The target is a polyketide cyclase from Actinomycetes.

Target sequence: MIEVTRTAKAAPERVWALLSDIEKWPALLPTFNQITRLDGTGPIGIGTKFDVRQPGLPKAVYQITDWEPGKLFTWQSQAPGVVTTASHRVEPTADGTRIVLTLDWTGPLARISTLLLGRKARRYVSSEAEHIAQAAEDGEGTD

Starting nanobody: QVQLVESGGGLVQPGRSLRLSCAASGYDFSLLFMAWYRQAPGKQRELVASISDDGITYYADSVKGRFTISRDNGKNTVYLQMNSLKPEDTAVYYCNVFFNDYWGQGTQVTVSS

In silico complex, binder last:
């Protein structure tokens, strides 16, 4: 399991607004080329699906499996022999926000997936945390 | 769509070598994670070797030290060098894009005296 933390000098609500606006990630995060919502235009929640395209990775469909506004969301992608689970948590701190991003592989091919993908995935997750934190800090007081 | 074409199979005697090739098209090969699987008669398809886009490799214990997976991104091709072949290596060998359901048609390898 990969876990990355990054603090941001920005309100937790502002960090969550950036983090939860998933369709805007390609404009914000260099680790995403395209994200397309597959299931209409209603509020995002458990079951919402996205077609996700990232540099150097096959396209994947991620589905929301946990949605706690202002706090946490989790999504999963299923591939032959492996499930990818990623969580995105926002935690208030005394002077801002802690961003906690996790990524885990489960299934028969999980150990092989960790071997083959682990370094790239850690780099991508670290980049995501950094860019969310920076965008939140840059936009502080403008929302 | 990714298209995968395996070649290089054949009938060989135990102890000899074969080199399998898999040509990929319809996608940026330099971004793909590639794998070789095999399926012997009456058995389930099993992972033999895989290689990441940046060259990290995995081998099943049954082939470790004898088989080498490699890639040539300039030719959009992944290879499986199979040395010291044993009758137990007899199978149809399949090229696969790892994490995806893209498969080649397979190439038969038969190791028999």
């Amino acid at each position: 399991m990969i876990e990355v933390t990054r603090t941001a000098k920005a309100a937790p609500e502002r960090v969550w607004a950036l983090l939860s606006d998933i369709e805007k990630w390609p404009a914000l995060l260099p680790t995403f080329n395209q994200i397309t919502r597959l299931d209409g235009t209603g509020p995002i929640g458990i079951g919402t699906k996205f077609d996700v395209r990232q540099p150097g990775l096959p396209k994947a469909v991620y589905q929301i499996t946990d949605w706690e506004p202002g706090k946490l969301f989790t999504w999963q992608s299923q591939a032959p022999g492996v499930v990818t689970t990623a969580s995105h948590r926002v935690e208030p701190t005394a002077d801002g926000t802690r961003i906690v991003l996790t990524l885990d592989w489960t299934g028969p091919l999980a150990r092989i997936s960790t071997l083959l993908l682990g370094r790239k995935a850690r780099r991508y997750v670290s980049s995501e945390a950094e860019h969310i934190a920076q965008a939140a800090e840059d936009g502080e007081g403008t929302d | 769509q990714v298209q995968l074409v395996e070649s290089g199979g054949g009938l060989v005697q135990p102890g000899r070598s074969l080199r399998l090739s898999c040509a990929a098209s319809g996608y940026d090969f330099s971004l793909l994670f590639m794998a070789w699987y095999r399926q012997a008669p009456g058995k389930q398809r099993e992972l033999v070797a895989s290689i990441s886009d940046d060259g990290i490799t995995y081998y099943a214990d049954s082939v470790k030290g004898r088989f080498t997976i490699s890639r040539d991104n300039g030719k959009n091709t992944v290879y499986l060098q199979m040395n010291s072949l044993k009758p137990e290596d007899t199978a149809v060998y399949y090229c696969n894009v790892f994490f995806n359901d893209y498969w080649g048609q397979g190439t038969q390898v038969t190791v028999s005296s």

All structures and binding effects here are computed estimates that only experiments could confirm.

Would ordering F98Y give me a better binder than the starting design?

Prediction: No, a far worse one. In CDR3, the binder's Phe98 (numbered sequentially along the chain) rests against the target's Leu109, Ile112 and Leu116. With tyrosine, no reliable complex emerges, perhaps because its hydroxyl is costly to bury on this greasy patch.

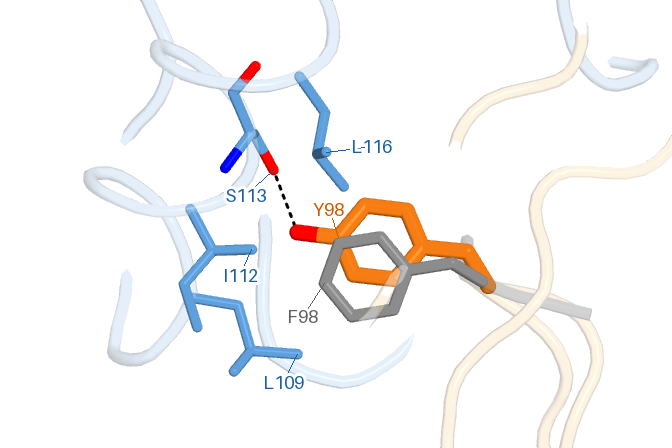
F98Y beside target Leu109, Ile112 and Leu116, with the old side chain gray, the new one orange and target residues blue. In every panel, a dashed line is a polar contact in that particular model; the text counts only contacts that most of the models share.

I need a binder at least as good as the starting design. Does the D54Q, D101V mutant clear that bar?

Prediction: No, it falls far short. Binder Asp54 has no steady partner, and Asp101 only grazes target Pro80. The mutant cannot be placed with confidence, which these sparse contacts do not explain.

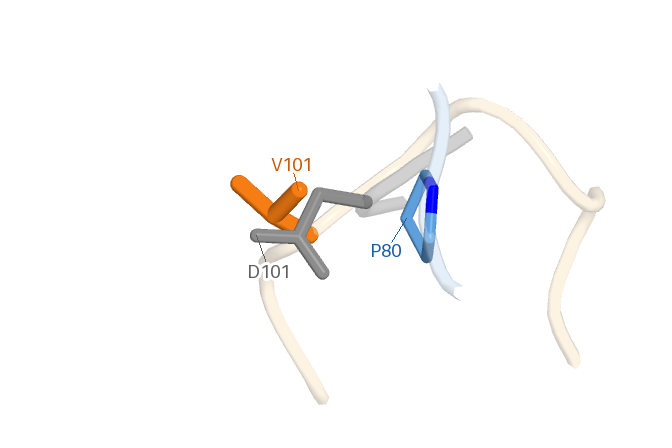
D101V near target Pro80, overlaid on the earlier design's pose.

After I56L and D101N, how well does this nanobody bind?

Prediction: Probably less well than before. Ile56 in CDR2 lies on the target's helical Leu115 and Leu116, and the mutant's binding mode is uncertain. Leucine's different branching may fit poorly, though the mutation beside target Pro80 could also matter.

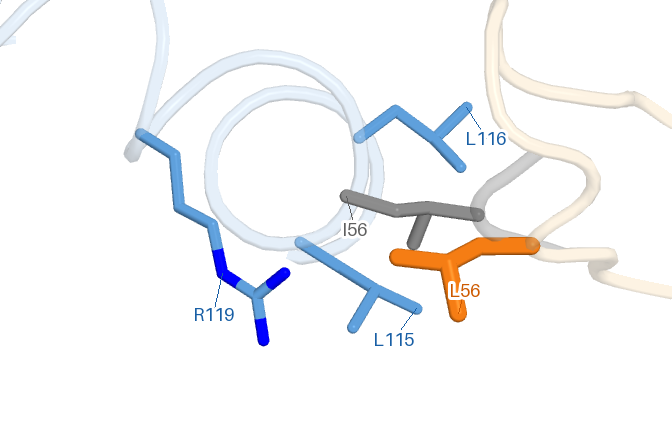
I56L beside target Leu115, Leu116 and Arg119.

Any binding penalty from D53N?

Prediction: None; it's a bonus, and the mutation is kept. Asp53 in CDR2 forms a salt bridge with target Lys120. Asparagine instead hydrogen-bonds to that lysine and to the backbone of target Gly56, against which it also rests. Binder Asp54 takes over the salt bridge, so the gain may reflect a richer polar network.

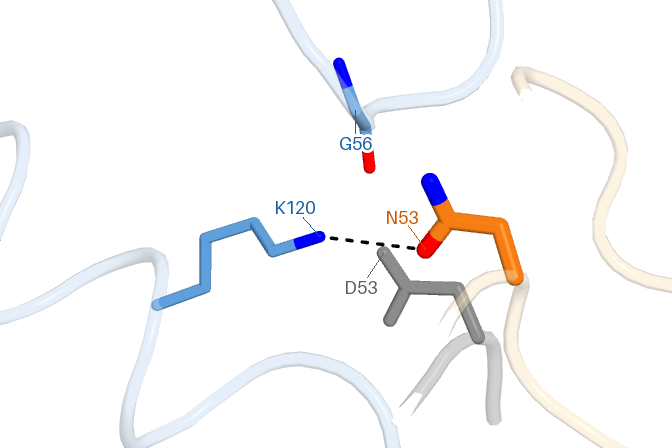
D53N with target Gly56 and Lys120.

Would adding N100Y and D101N give me a better binder than I have now?

Prediction: Yes, a better binder, and both mutations carry forward. Asn100 in CDR3 only skims the target, whereas tyrosine leans on target Pro58 and hydrogen-bonds to the Lys59 backbone. Binder residue 101 still just grazes target Pro80. Binder Leu31 replaces Asn53 in packing against target Gly56, and binder Phe99 reaches target Ala79. Aromatic rings pack well on proline, but neither mutation is tested alone.

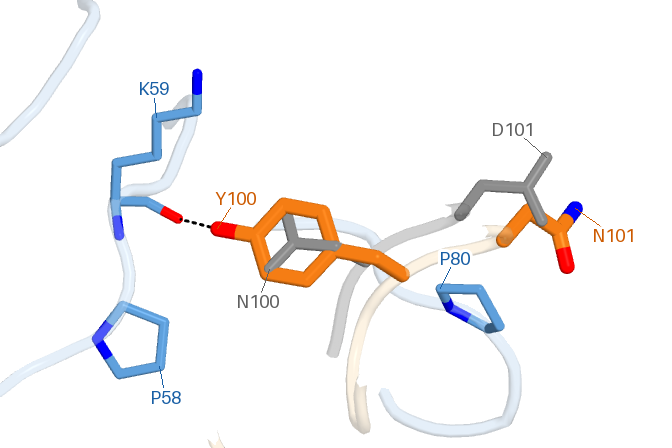
N100Y and D101N near target Pro58, Lys59 and Pro80.

Does the Y27D mutant at least match the best design so far?

Prediction: Yes, it roughly matches it, but is not adopted. Tyr27 in CDR1 lies against target Lys59. Aspartate makes a salt bridge there instead, while binder Tyr100 loses its packing on target Pro58. The gains and losses may cancel.

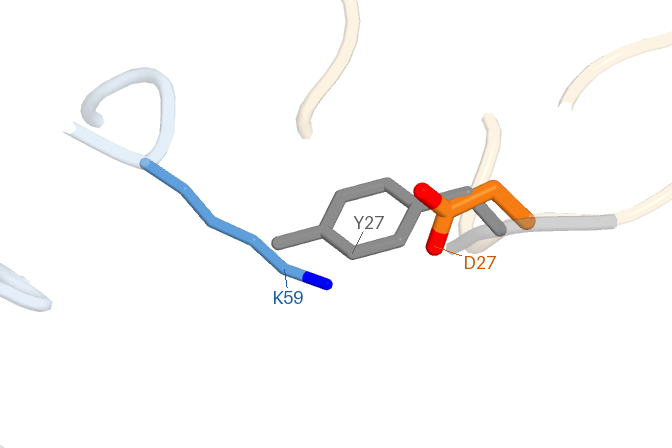
Y27D beside target Lys59.

After I56E and Y58A, how well does the nanobody bind?

Prediction: Probably far less well. In CDR2, Ile56 and Tyr58 together cover target Ile112, Leu115 and Leu116. Glutamate gains a salt bridge to target Arg119 but leaves Leu115, while alanine keeps tyrosine's partners with much less surface. The new charge pair seemingly cannot repay the lost hydrophobic cover, though two CDR1 residues also lose contact.

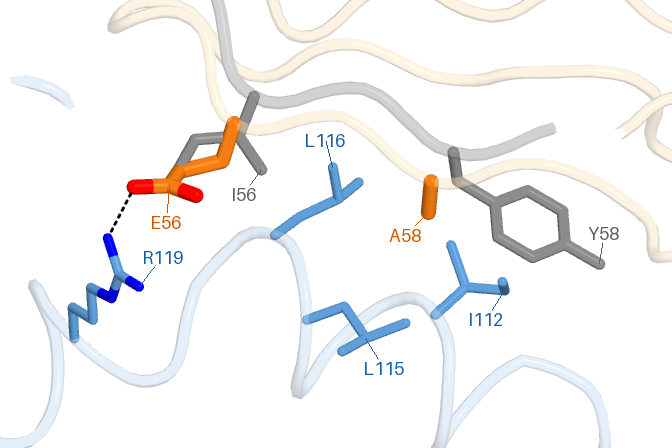
I56E and Y58A against target Ile112, Leu115, Leu116 and Arg119.

Any binding penalty from F99I?

Prediction: Yes, a large one. Phe99 in CDR3 nestles among target Pro58, Ala79, Val82, Ser113 and Leu117, and the isoleucine mutant finds no convincing placement. Hydrophobicity alone appears insufficient, and spanning this pocket may take a broad, flat ring.

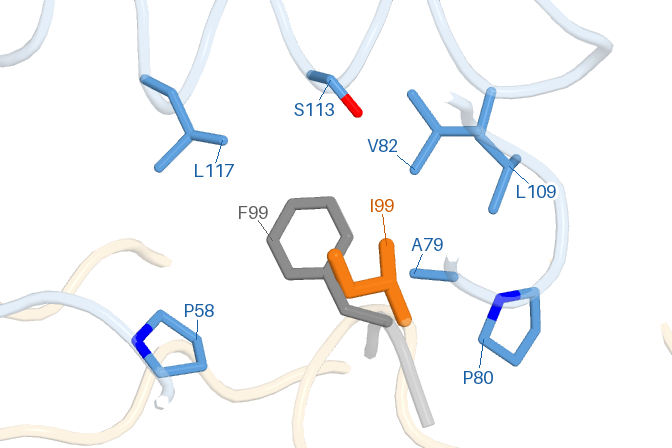
F99I among target Pro58, Ala79, Val82, Ser113 and Leu117.

Would ordering L31E, N53D and D54E together give me a better binder?

Prediction: Yes, and this becomes the best design so far. Binder Glu31 touches target Gly56, as leucine does. The restored Asp53 trades a hydrogen bond to that glycine for the salt bridge to target Lys120. Binder Glu54 gives up that bridge, lying along the lysine and pairing with target Arg123. Engaging both positive charges may outweigh the CDR1 packing lost on target Pro58 and Lys59, though no mutation can be credited alone.

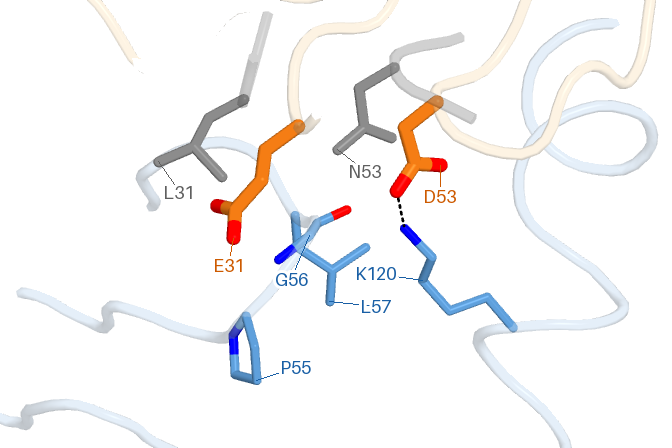
N53D and L31E near target Gly56 and Lys120.

I need to equal the best design so far. Does the F33Y, F98Y, F99M mutant clear that bar?

Prediction: No, it falls far short. Tyr33 in CDR1 keeps phenylalanine's contacts with target Leu116 and Leu117 and adds Lys120, while binder Tyr98 hydrogen-bonds to target Ser113. Binder Met99, however, retains only target Ala79 and Val82, suggesting an underfilled pocket.

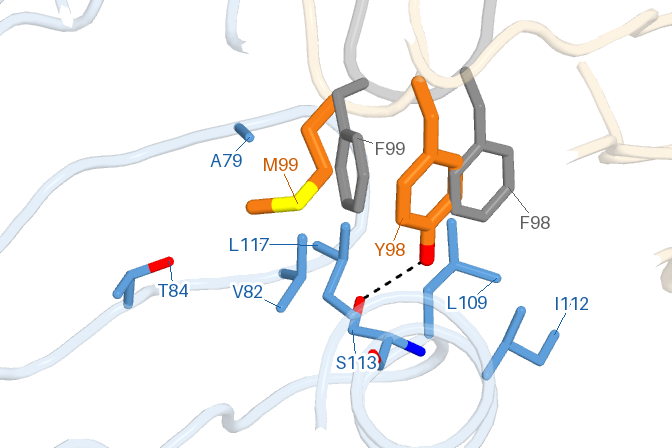
F99M and F98Y near target Ala79, Val82, Ile112 and Ser113.

After F33Y, G55D and F99M, how well does the nanobody bind?

Prediction: Probably much less well. Binder Tyr33 adds hydrogen bonds to target Lys120 and the Gly56 backbone, and CDR2 position 55 has no steady partner before or after. Methionine again loses target Pro58, Ser113 and Leu117, a plausible source of the drop.

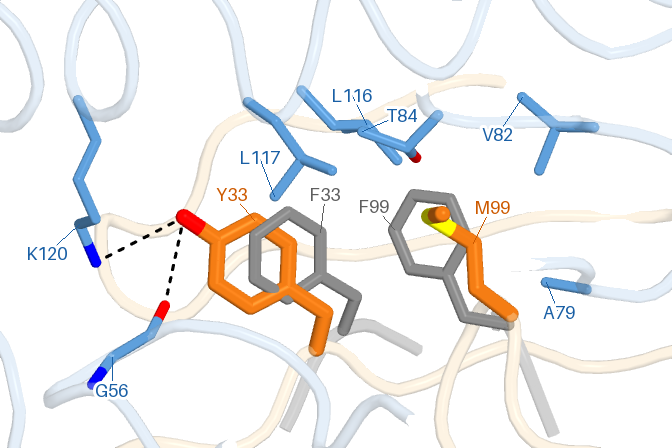
F99M and F33Y near target Gly56, Ala79, Val82, Leu117 and Lys120.

Any binding penalty from just F98Y and F99M?

Prediction: Yes, a heavy one, even with binder Phe33 intact. Binder Tyr98 leaves target Leu109 and hydrogen-bonds to Ser113, methionine reaches only part of its pocket, and CDR2 loses some packing. The new hydrogen bonds apparently cannot replace the lost nonpolar contact.

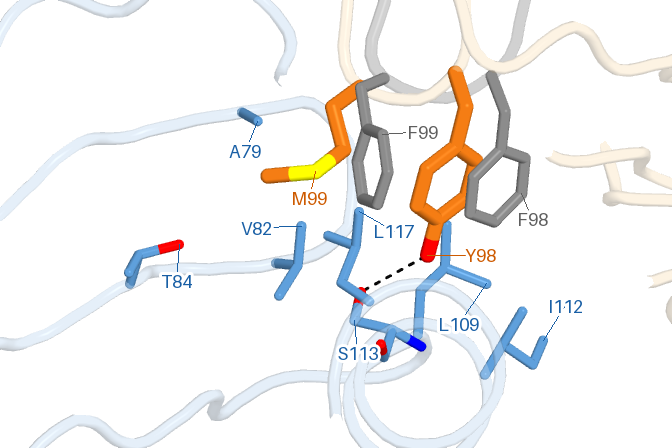
F99M and F98Y beside target Ala79, Val82, Leu109 and Ser113.

Would ordering F33Y with F98Y give me a better binder than I have now?

Prediction: No, a worse one. Both rings keep their hydrophobic partners. Binder Tyr33 adds hydrogen bonds to target Gly56 and Lys120, and binder Tyr98 to target Leu109 and Ser113. Stripping water from the hydroxyls may cost more than these bonds return.

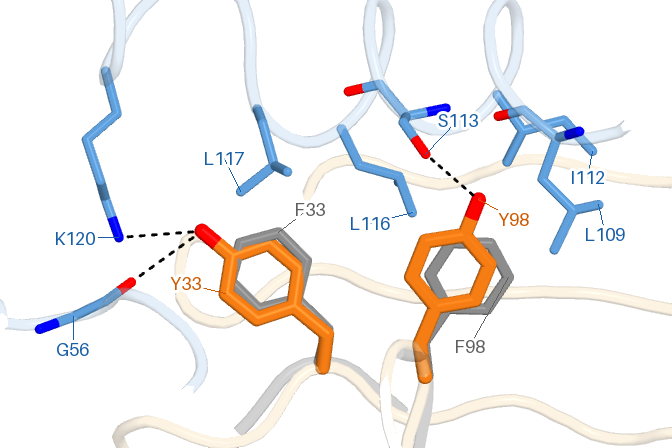
F33Y and F98Y with target Gly56, Leu109, Ser113, Leu116 and Lys120.

Is the E54G, F98S, N101R mutant at least as good as the best design so far?

Prediction: No, it falls far below it, with no dependable binding mode. Glycine removes the side chain that pairs with target Arg123, serine removes the ring covering target Leu109, Ile112 and Leu116, and arginine adds bulk and charge near target Pro80. Any of these could contribute.

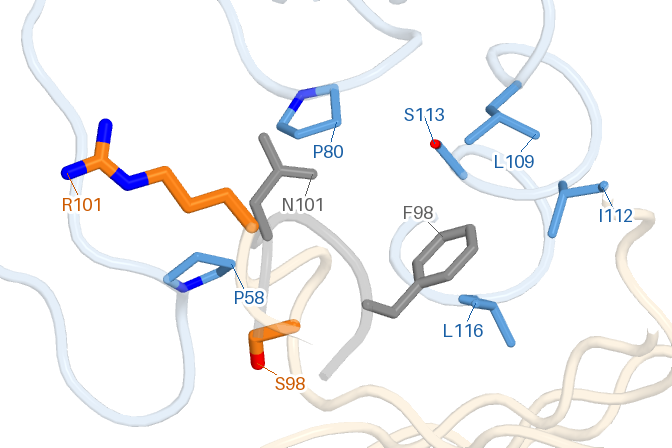
F98S and N101R overlaid on the earlier design's pose, near target Pro80, Leu109, Ile112 and Leu116.

After F99R, how well does the nanobody bind?

Prediction: Probably far less well. The mutant has no trustworthy placement. Arginine brings a charge to the largely nonpolar pocket around target Ala79, Val82 and Leu117, which likely suits it much less than phenylalanine.

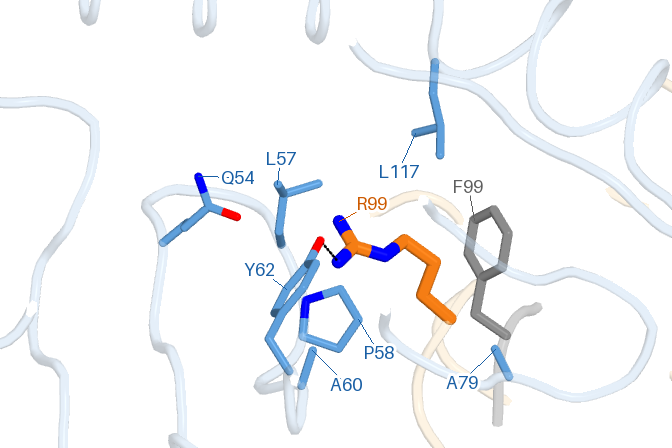
F99R among target Leu57, Pro58, Tyr62, Ala79 and Leu117.

Any binding penalty from M34L, E54D and F99M?

Prediction: Yes, a large one, and the complex becomes uncertain. Met34 in CDR1 makes no steady target contact, while the shorter aspartate may struggle to reach target Arg123. Every mutant carrying F99M fares far worse, which casts suspicion on it, although it is never tested alone.

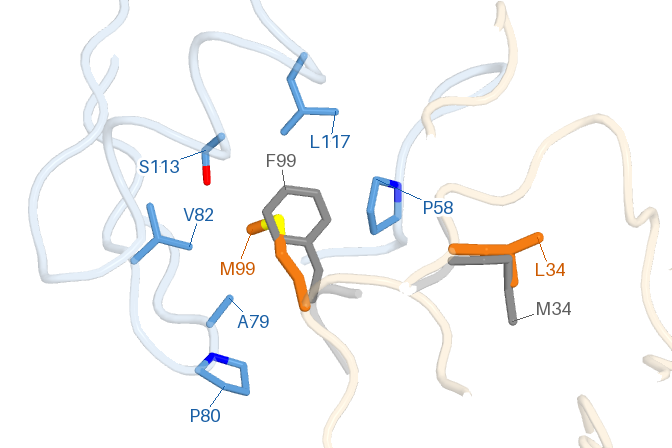
F99M and M34L with target Pro58, Ala79, Val82 and Leu117.

Would ordering E31Y give me a better binder?

Prediction: No, a worse one. Glutamate and tyrosine at this CDR1 position both rest against target Gly56, so the contacts do not explain the difference.

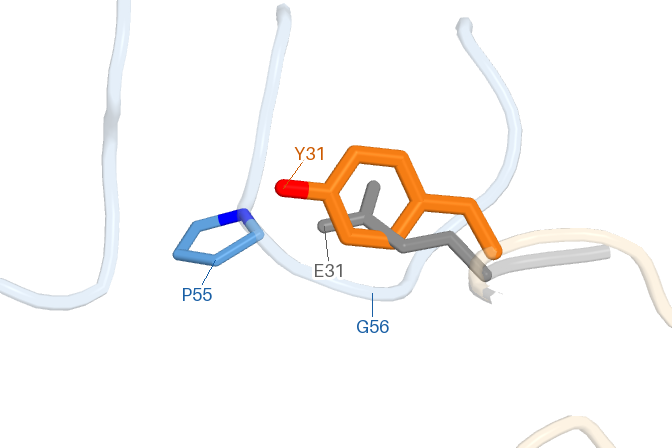
E31Y beside target Pro55 and Gly56.

I need a binder no weaker than the best design so far. Does the Y58D, N101D mutant qualify?

Prediction: No, it falls short. Binder Tyr58 covers target Ile112 and Leu115, whereas aspartate touches only Leu115. Binder residue 101 merely brushes target Pro80 either way. Swapping a ring for a charge on this hydrophobic helix is the likelier cause, though it is not isolated.

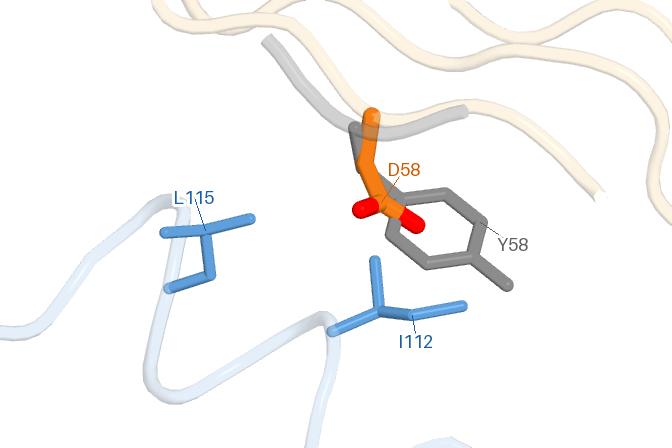
Y58D beside target Ile112 and Leu115.

The best design overall carries L31E, D54E, N100Y and D101N. It has a confidently modelled interface and is predicted to bind far better than the starting nanobody.

Final sequence: QVQLVESGGGLVQPGRSLRLSCAASGYDFSELFMAWYRQAPGKQRELVASISDEGITYYADSVKGRFTISRDNGKNTVYLQMNSLKPEDTAVYYCNVFFYNYWGQGTQVTVSS

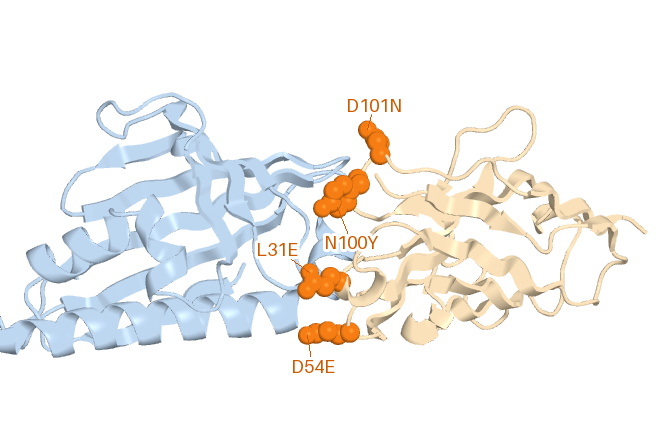
The final complex, with the target pale blue, the binder pale orange and side chains that differ from the start as orange spheres.

The predictions favor a binder that covers the target's hydrophobic helix face, from Ile112 to Leu117, with nonpolar and aromatic side chains. The binder's Phe33, Leu47, Ile56, Tyr58 and Phe98 supply that cover, while its Phe99 spans the pocket between the helix and target Pro58, Ala79 and Val82. At the rim, they favor designs with binder Asp53 and Glu54 facing target Lys120 and Arg123, binder Tyr100 against target Pro58 and Lys59, and glutamate over tyrosine at binder position 31.

They disfavor replacing binder Phe99 with an aliphatic or charged residue, adding a hydroxyl to Phe98, and combinations that put small or charged side chains at binder positions 56 and 58. Within this hydrophobic core, mutants with extra hydrogen bonds are consistently predicted to bind less well than the design that keeps its phenylalanines.